# Designing a minibinder against TonB, one mutant at a time

The target was TonB from Enterobacterales, a protein that relays energy from the inner membrane to outer membrane transporters.

Target sequence: MKIPLLLIASLLLSACASSPPDAANIPKQIKRVRPSYPYYALSHHIEGYVRFAFDVDAEGKVSEMRILQSEPRGLFEPYVIAAVSQWRYEKHKPVKDLQMTIRFRLQQDADPAKSTMIF

Starting binder, 66 residues: EFAQIIYRSGNRYRIFRARSRRELYEIFRRYGFEEDFEEFLREFEEFLRSGEPRELPGGFFFHPFD

A model of the two together, with the target as the first chain:
């Protein structure tokens, strides 16, 4: 887990869609902002994740988030919240309790200048 | 658009978007924090200058617009 290559992220929301809701009722994401890698975590080579739920209102904006699990606690959450609050979805399809895990991984190739979050 | 406020209660983060100073004040009044409004405005101006996310007394979490 800690060193696996690219992990599945928001692009595989099919796990959330495997719940009985009609796929036609799930809003399409119009704008996605990637969380910044916290400088402290980057400089100390700390990887982790945040699992959360969120609600989308009728205007296609994120109205609420709920942090379900994070590791390490307190480090990545502010950056995930900052990014997700800027996400935008298709209007007129409000939905509650979409779930996602955002993982913070460092690239493991020989080019350290590319050590960034893979989302 | 004027400000985005993230209100934290436990693990729950409610996101309010104000289009004007008056809308922002009404949010503070609704949650019973109107006495903190002027201090928040000073912190908000400092945030605009610094660009870093901030957590404020009373559980508010300030986040910049896009």
């Amino acid at each position: 887990m800690k060193i696996p290559l690219l992990l599945i992220a928001s692009l595989l929301l099919s796990a959330c869609a495997s719940s009985p809701p009609d796929a036609a009722n799930i809003p399409k994401q119009i704008k996605r902002v990637r969380p910044s890698y916290p400088y402290y975590a980057l400089s100390h080579h700390i990887e982790g994740y945040v699992r959360f739920a969120f609600d989308v209102d009728a205007e296609g904006k994120v109205s609420e988030m709920r942090i379900l699990q994070s590791e390490p606690r307190g480090l990545f959450e502010p950056y995930v919240i900052a990014a997700v609050s800027q996400w935008r979805y298709e209007k007129h399809k409000p939905v509650k309790d979409l779930q996602m895990t955002i993982r913070f991984r460092l690239q493991q190739d020989a080019d350290p200048a590319k050590s960034t979050m893979i989302f | 658009e004027f400000a985005q406020i993230i209100y934290r209660s436990g693990n729950r983060y409610r996101i309010f978007r104000a289009r004007s100073r008056r809308e922002l004040y009404e949010i503070f009044r609704r949650y019973g924090f109107e006495e903190d409004f002027e201090e928040f405005l000073r912190e908000f101006e400092e945030f605009l200058r610094s660009g870093e996310p901030r957590e404020l007394p009373g559980g508010f979490f300030f986040h910049p617009f896009d």

The site was an exposed strand and a neighbouring helix. The binder's second strand paired backbone to backbone with TonB Ser63, Met65 and Ile67, while its side chains reached the helix at TonB Ile81 and Ser85. All structures here were computed, and the effect of each replacement was inferred from those predictions rather than measured.

Each mutant was made from the working design, meaning the best one up to that point. Target residues are always labelled TonB; all others are the binder's.

## 1. Ile15 and Arg17

The first mutant had valine in place of Ile15 and lysine in place of Arg17. Ile15 had paired with TonB Ser63 and lain against TonB Val62 and Ser85, whose backbones accepted hydrogen bonds from Arg17.

Compared with the starting design, this binder showed a large loss of predicted affinity. It could not be placed reliably on the target, so no contacts explain the loss, and either conservative replacement could have caused it.

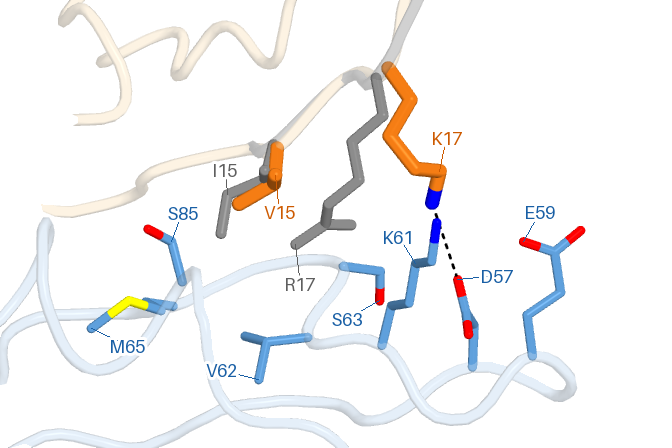
Valine in place of Ile15 and lysine in place of Arg17 (old side chains gray, new ones orange), with TonB Lys61, Val62, Ser63 and Ser85 in blue. Throughout, dashed lines are the polar contacts of just the one model drawn; the text follows the consensus of the predictions, so the two can differ.

## 2. Ile6 and Pro64

Next came alanine in place of Ile6, which had rested on TonB Ile81, and histidine in place of Pro64, a fourth-strand residue without a consistent target contact.

The modelled interaction gained strength, and this became the working design. Ala6 only grazed TonB Ile81, and His64 found no regular partner. Elsewhere, Pro53 met TonB Pro78 and Ile15 left TonB Val62. A smaller side chain may have let the binder settle differently, or removing proline may have helped the strand.

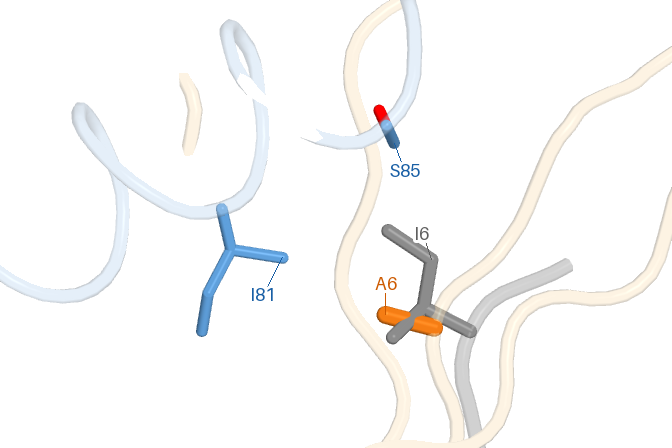
Alanine in place of Ile6, with TonB Ile81 and Ser85.

## 3. Arg17 and Glu52

This mutant put leucine in place of Arg17, which had touched TonB Lys61 besides bonding to the target backbone, and aspartate in place of Glu52, a loop residue brushing TonB Tyr79.

Predicted affinity fell. Leu17 still touched TonB Lys61, but its hydrocarbon side chain could not donate hydrogen bonds. Losing those was the likelier cause, since Asp52 behaved much as glutamate had.

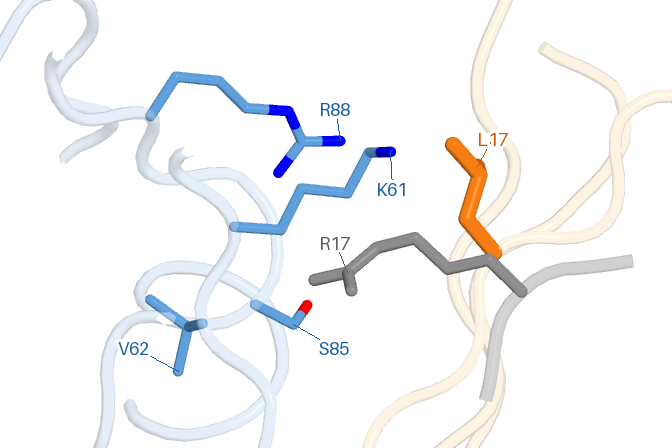
Leucine in place of Arg17, with TonB Lys61, Val62, Ser85 and Arg88.

## 4. Arg12 and Phe61

Glycine went in place of Arg12, and leucine in place of Phe61. Arg12 had formed a salt bridge with TonB Glu64 and leaned on TonB Arg66; Phe61, in the fourth strand, had no lasting target contact.

The affinity prediction was a decline from the working design. The salt bridge vanished, and both Asn11 and Tyr13 lost hold of TonB Ile67. Glycine is flexible and a poor strand former, so it probably loosened this end of the pairing.

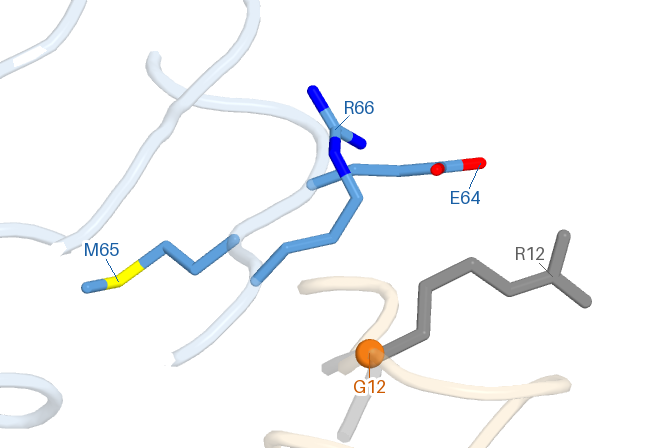
Glycine in place of Arg12, with TonB Glu64, Met65 and Arg66.

## 5. Asn11

The sole replacement was tyrosine in place of Asn11, a loop residue hydrogen bonded to the backbone of TonB Ile67.

Compared with the working design, the binder showed essentially no change in predicted affinity, and tyrosine was not kept. Tyr11 preserved the backbone pairing, gave up asparagine's additional hydrogen bond and lay against TonB Arg66. The main chain seemed to supply the important contact here.

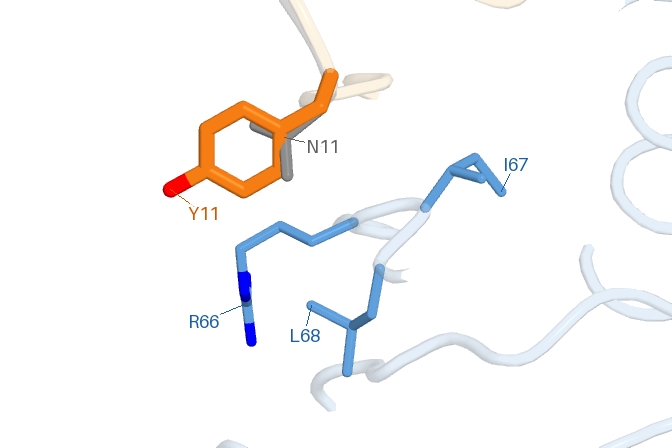
Tyrosine in place of Asn11, with TonB Arg66, Ile67 and Leu68.

## 6. Asn11 and Arg12

Glutamate in place of Asn11 and leucine in place of Arg12 changed the residues that had held TonB Ile67 and Glu64, respectively.

The computed interaction lost much of its strength, and no dependable binding arrangement emerged. Removing a positive charge and adding a negative one near TonB Glu64 may have turned attraction into repulsion, though there were no contacts to confirm it.

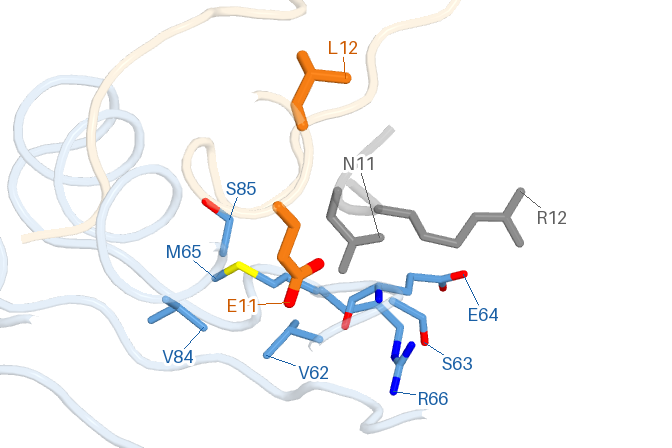
Glutamate in place of Asn11 and leucine in place of Arg12, overlaid on the earlier design's pose, with TonB Glu64, Met65 and Arg66.

## 7. Tyr13 and Phe61

Arginine went in place of both Tyr13 and Phe61. Tyr13 had paired with TonB Met65 and set its ring against TonB Ile67 and Ile81, whereas Phe61 had no regular partner on the target.

Predicted affinity fell sharply, leaving the binder's position uncertain. A charge would be expected to suit those two isoleucines poorly, although Arg61 could also have disturbed the binder's fold.

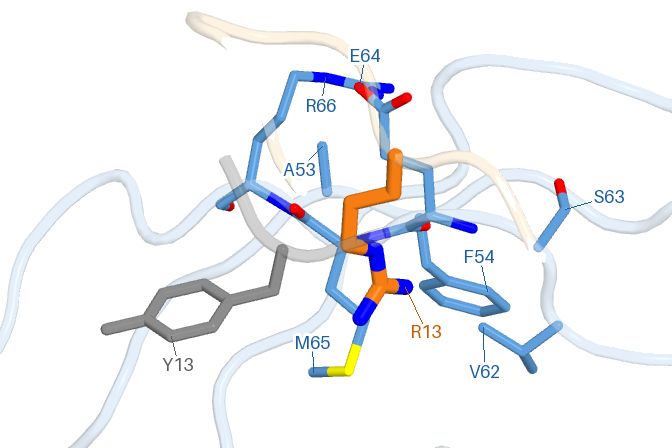
Arginine in place of Tyr13, overlaid on the earlier design's pose, with TonB Ser63, Glu64, Met65 and Arg66.

## 8. Tyr13 and Phe65

This mutant carried methionine in place of Tyr13, the ring on TonB Ile67 and Ile81, and tryptophan in place of Phe65, which had made no consistent target contact.

The forecast for affinity was a decline. Met13 kept the backbone pairing, reached both isoleucines and also pressed on TonB Met65, but the binder shifted on the target. Trp65 found no partner. A flexible chain may have anchored the binder less well than a ring, or the bulky tryptophan may have caused the shift.

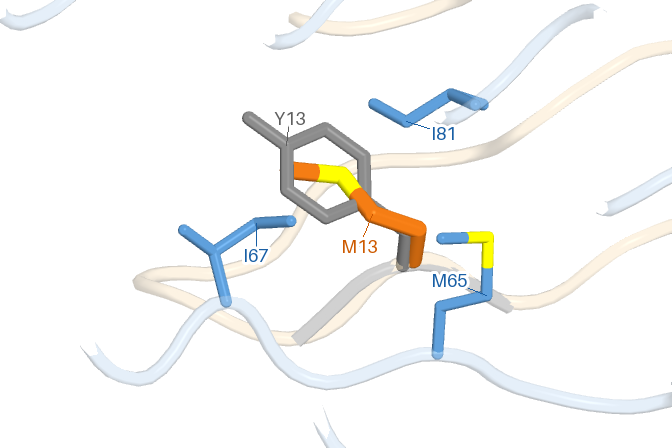
Methionine in place of Tyr13, with TonB Met65, Ile67 and Ile81.

## 9. Gln4 and Ile15

Tyrosine in place of Gln4 came with phenylalanine in place of Ile15. Gln4, in the first strand, had hydrogen bonded to TonB Ser85, and Ile15 had sat against TonB Ser63 and Ser85.

Relative to the working design, the binder showed a loss of predicted affinity. Tyr4 touched TonB Ser85 without bonding to it. Phe15 spread across TonB Val62, Glu64, Met65, Ile81 and Ser85, but Arg17 lost its hydrogen bonds to the target backbone. The larger ring may have won its extra contact by crowding out a useful neighbour.

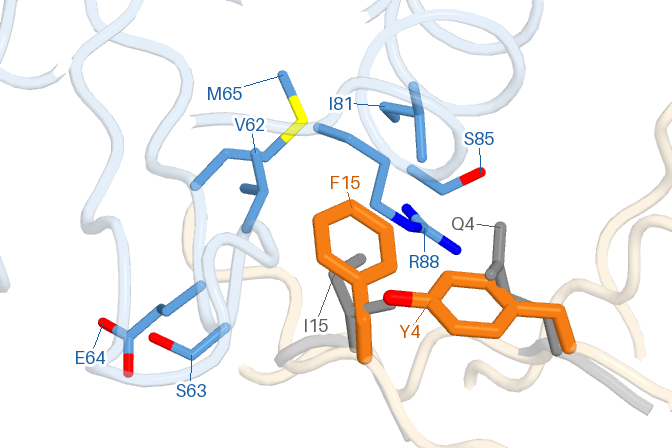
Phenylalanine in place of Ile15 and tyrosine in place of Gln4, with TonB Val62, Met65, Ile81 and Ser85.

## 10. Tyr13 and Ile15

Proline in place of Tyr13 and valine in place of Ile15 altered the residues paired with TonB Met65 and Ser63.

The modelled interaction weakened greatly, with no trustworthy placement of the binder. Proline lacks the backbone NH used in strand pairing, making it the obvious suspect. Valine could not be cleared, however, having also been present in mutant 1.

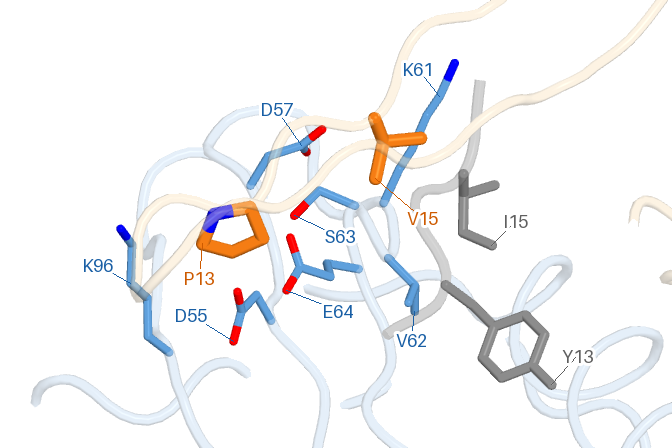
Proline in place of Tyr13 and valine in place of Ile15, overlaid on the earlier design's pose, with TonB Lys61, Val62, Ser63 and Glu64.

## 11. Arg14 and Arg49

Leucine went in place of both Arg14, which had lain against TonB Glu64, and Arg49, a second-helix residue with no settled target contact.

Predicted affinity stayed about where it was, and neither replacement was kept. Leu14 touched TonB Glu64 just as arginine had. Unlike Arg12, Arg14 had made no salt bridge, which may be why its charge was dispensable.

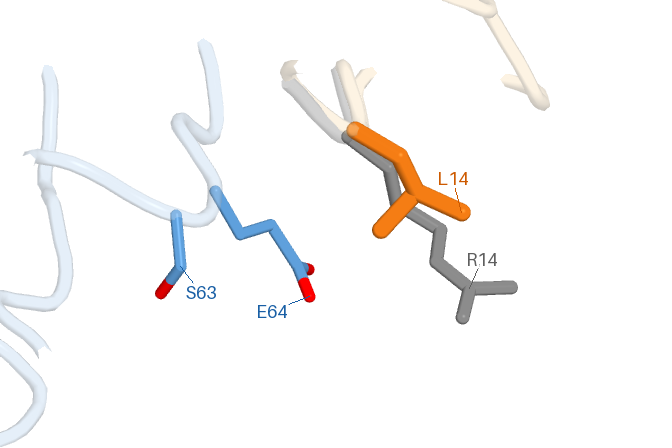
Leucine in place of Arg14, with TonB Ser63 and Glu64.

## 12. Leu48 and Phe61

Here the binder had methionine in place of Leu48, in the second helix, and tyrosine in place of Phe61. Neither old residue had consistently touched the target.

Computed affinity showed no real departure from the working design, which was retained. Tyr61 reached TonB Pro78, while Met48 remained uninvolved. The added contact apparently counted for little.

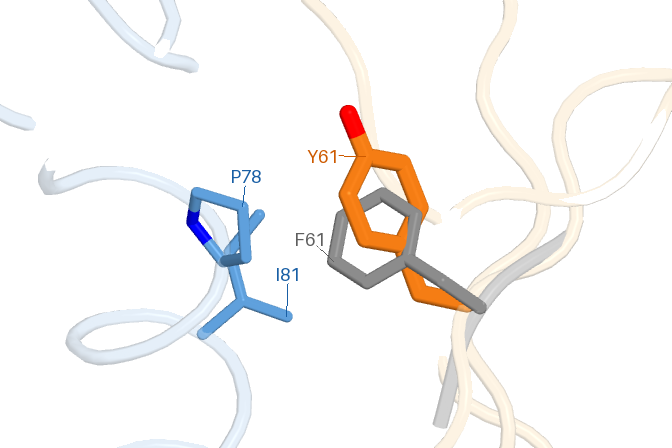
Tyrosine in place of Phe61, with TonB Pro78 and Ile81.

## 13. Arg17

Tyrosine in place of Arg17 was tried alone. Arginine had touched TonB Lys61 and bonded to the backbones of TonB Val62 and Ser85, close to the like charge of TonB Arg88.

Compared with the working design, the binder showed little change in predicted affinity, so arginine stayed. Tyr17 kept those hydrogen bonds and rested on TonB Lys61 and Val62. Set beside the leucine of mutant 3, this suggested that a donor with suitable reach mattered more than charge.

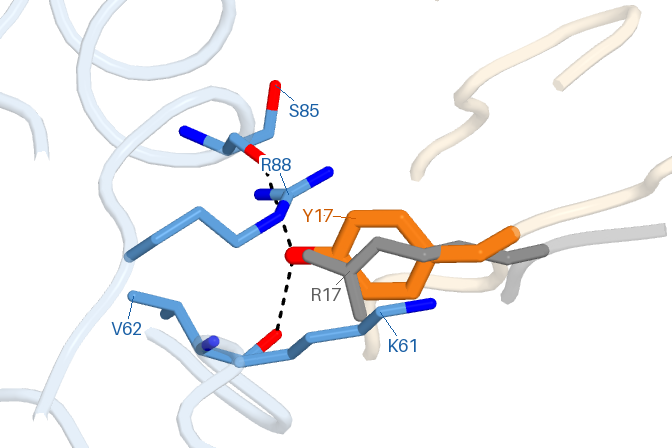
Tyrosine in place of Arg17, with TonB Lys61, Val62, Ser85 and Arg88.

## 14. Tyr13

Phenylalanine in place of Tyr13 removed just the hydroxyl from the ring lying on TonB Ile67 and Ile81.

The modelled interaction kept roughly its strength, and the working design was unchanged. Phe13 held both isoleucines and the pairing with TonB Met65. The ring, then, appeared to do the side chain's work on this hydrophobic patch.

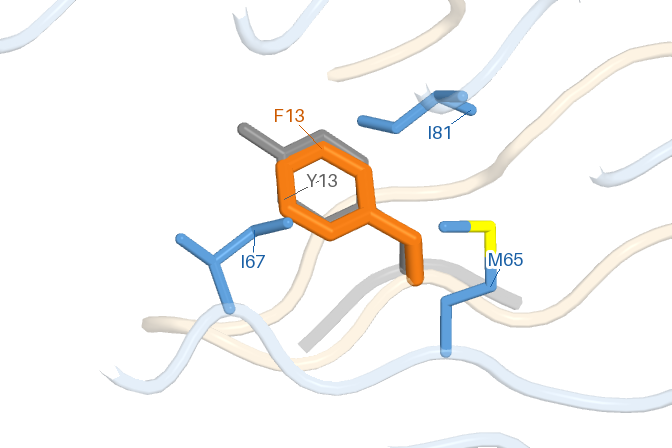
Phenylalanine in place of Tyr13, with TonB Met65, Ile67 and Ile81 and the old binder overlaid on the new pose.

## 15. Arg14 and Arg17

This mutant combined phenylalanine in place of Arg14, the neighbour of TonB Glu64, with leucine in place of Arg17, the donor to TonB Val62 and Ser85.

Expected affinity fell. Phe14 maintained contact with TonB Glu64, but Leu17 again retained only TonB Lys61. The same loss with a different accompanying replacement strengthened the case for hydrogen bonding at position 17.

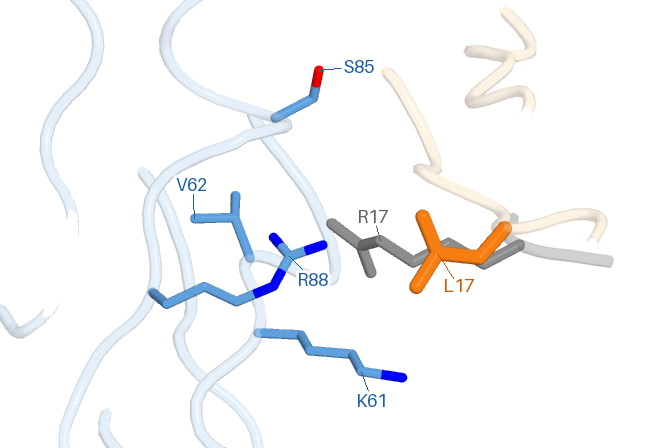
Leucine in place of Arg17, with TonB Lys61, Val62, Ser85 and Arg88.

## 16. Gln4 and Asp66

Threonine went in place of Gln4, which had hydrogen bonded to TonB Ser85, and phenylalanine in place of the terminal Asp66, which in the working design only skimmed TonB Lys31.

The affinity prediction was about level with the working design, and neither was adopted. Thr4 scarcely reached TonB Ser85, and Phe66 had no stable partner. Glutamine's hydrogen bonds seemed expendable, perhaps because water can satisfy such groups equally well.

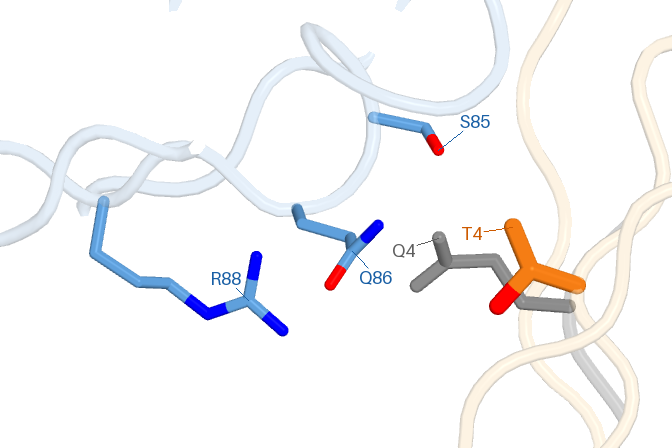
Threonine in place of Gln4, with TonB Ser85, Gln86 and Arg88.

## 17. Glu1 and Gln4

Methionine in place of Glu1, which had brushed TonB Arg88, accompanied isoleucine in place of Gln4, the hydrogen-bonding partner of TonB Ser85.

Against the working design, this binder showed a gain in predicted affinity, and both replacements were carried forward. Met1 only grazed TonB Arg88, as Ile4 did TonB Ser85 and Gln86, so the contacts did not explain the gain. Isoleucine's preference for strands may have helped, but neither replacement was tested alone.

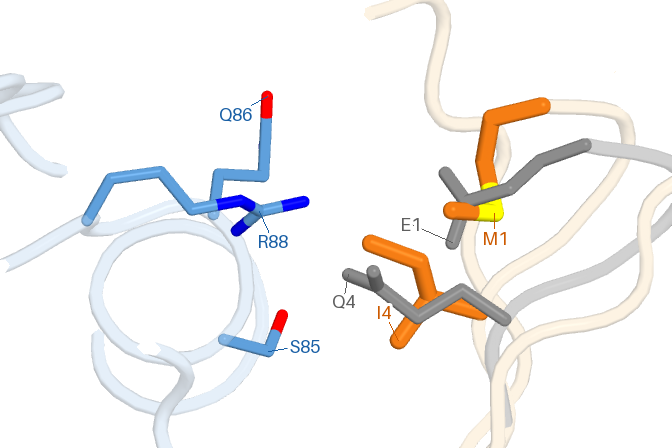
Isoleucine in place of Gln4 and methionine in place of Glu1, with TonB Ser85, Gln86 and Arg88.

## 18. His63

The single replacement was leucine in place of His63, in the fourth strand. Histidine had touched TonB Ala82 and Gln86 at the start but had no persistent contact in the working design.

The modelled interaction gained a great deal of strength, making this the new working design. Leu63 settled against TonB Ile81 and Ala82. Ile4 closed in on TonB Gln86, while Arg14 left TonB Glu64 and Ile15 left TonB Ser85. Leucine probably covered this nonpolar part of the helix better than a polar histidine, which is costly to strip of water.

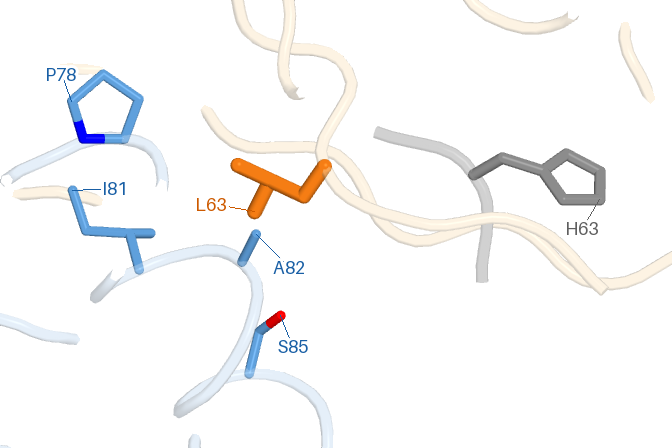
Leucine in place of His63, with TonB Pro78, Ile81, Ala82 and Ser85 and the old binder overlaid on the new pose.

## 19. Pro53 and His64

Methionine went in place of Pro53, and arginine in place of His64. By now Pro53 lay against TonB Pro78, Tyr79 and Ala82, and His64 touched and hydrogen bonded to TonB Gln86.

Predicted affinity fell steeply. Both new side chains touched the same target residues, but the hydrogen bond to TonB Gln86 disappeared. So did Glu52's bond to TonB Tyr79 and Ile4's contacts with TonB Ser85 and Gln86. Proline's rigidity may have held its loop in shape, or histidine may have positioned the sheet; the two effects could not be separated.

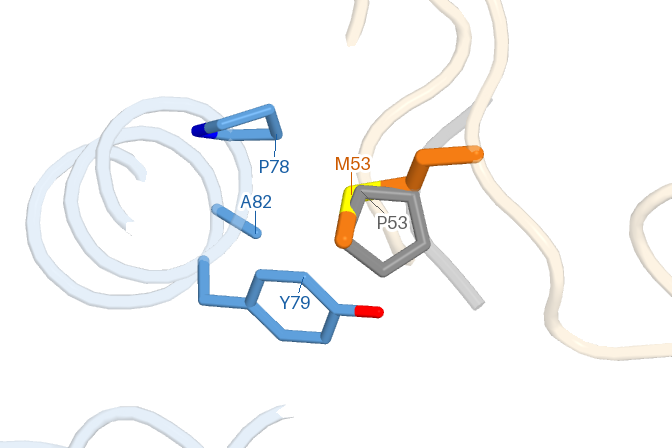
Methionine in place of Pro53, with TonB Pro78, Tyr79 and Ala82.

## The resulting design

The best design was mutant 18, predicted to bind far better than the start and modelled with a confident interface. It carried Ala6 and His64 from mutant 2, Met1 and Ile4 from mutant 17, and its own Leu63.

Final sequence: MFAIIAYRSGNRYRIFRARSRRELYEIFRRYGFEEDFEEFLREFEEFLRSGEPRELPGGFFFLHFD

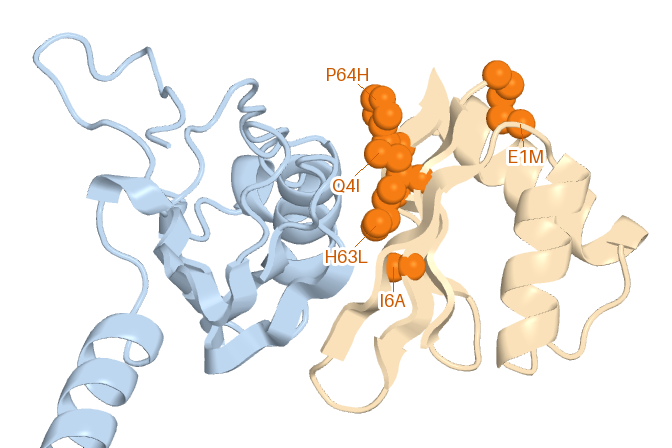
The whole final complex, with TonB pale blue, the binder pale orange and side chains that differ from the start as orange spheres.

## What TonB wants from a binder

The predictions favored a strand paired with TonB Ser63, Met65 and Ile67 through binder positions 15, 13 and 11. Along it, they favored arginine at 12 for TonB Glu64, an aromatic ring at 13 for TonB Ile67 and Ile81, and isoleucine at 15. Position 17 did best with arginine or tyrosine, both able to bond to the backbones of TonB Val62 and Ser85.

On the target's helix, the clearest preference was for nonpolar leucine at binder position 63, against TonB Ile81 and Ala82. Ile4, Glu52, Pro53 and His64 completed that face, although their individual contributions were never isolated.

The predictions argued against glycine or proline in the pairing strand, a shift toward negative charge at 11 and 12, arginine or methionine at 13, valine or phenylalanine at 15, leucine at 17, and methionine at 53 together with arginine at 64. All of those warnings came from double replacements, so each is less certain than the preference for Leu63.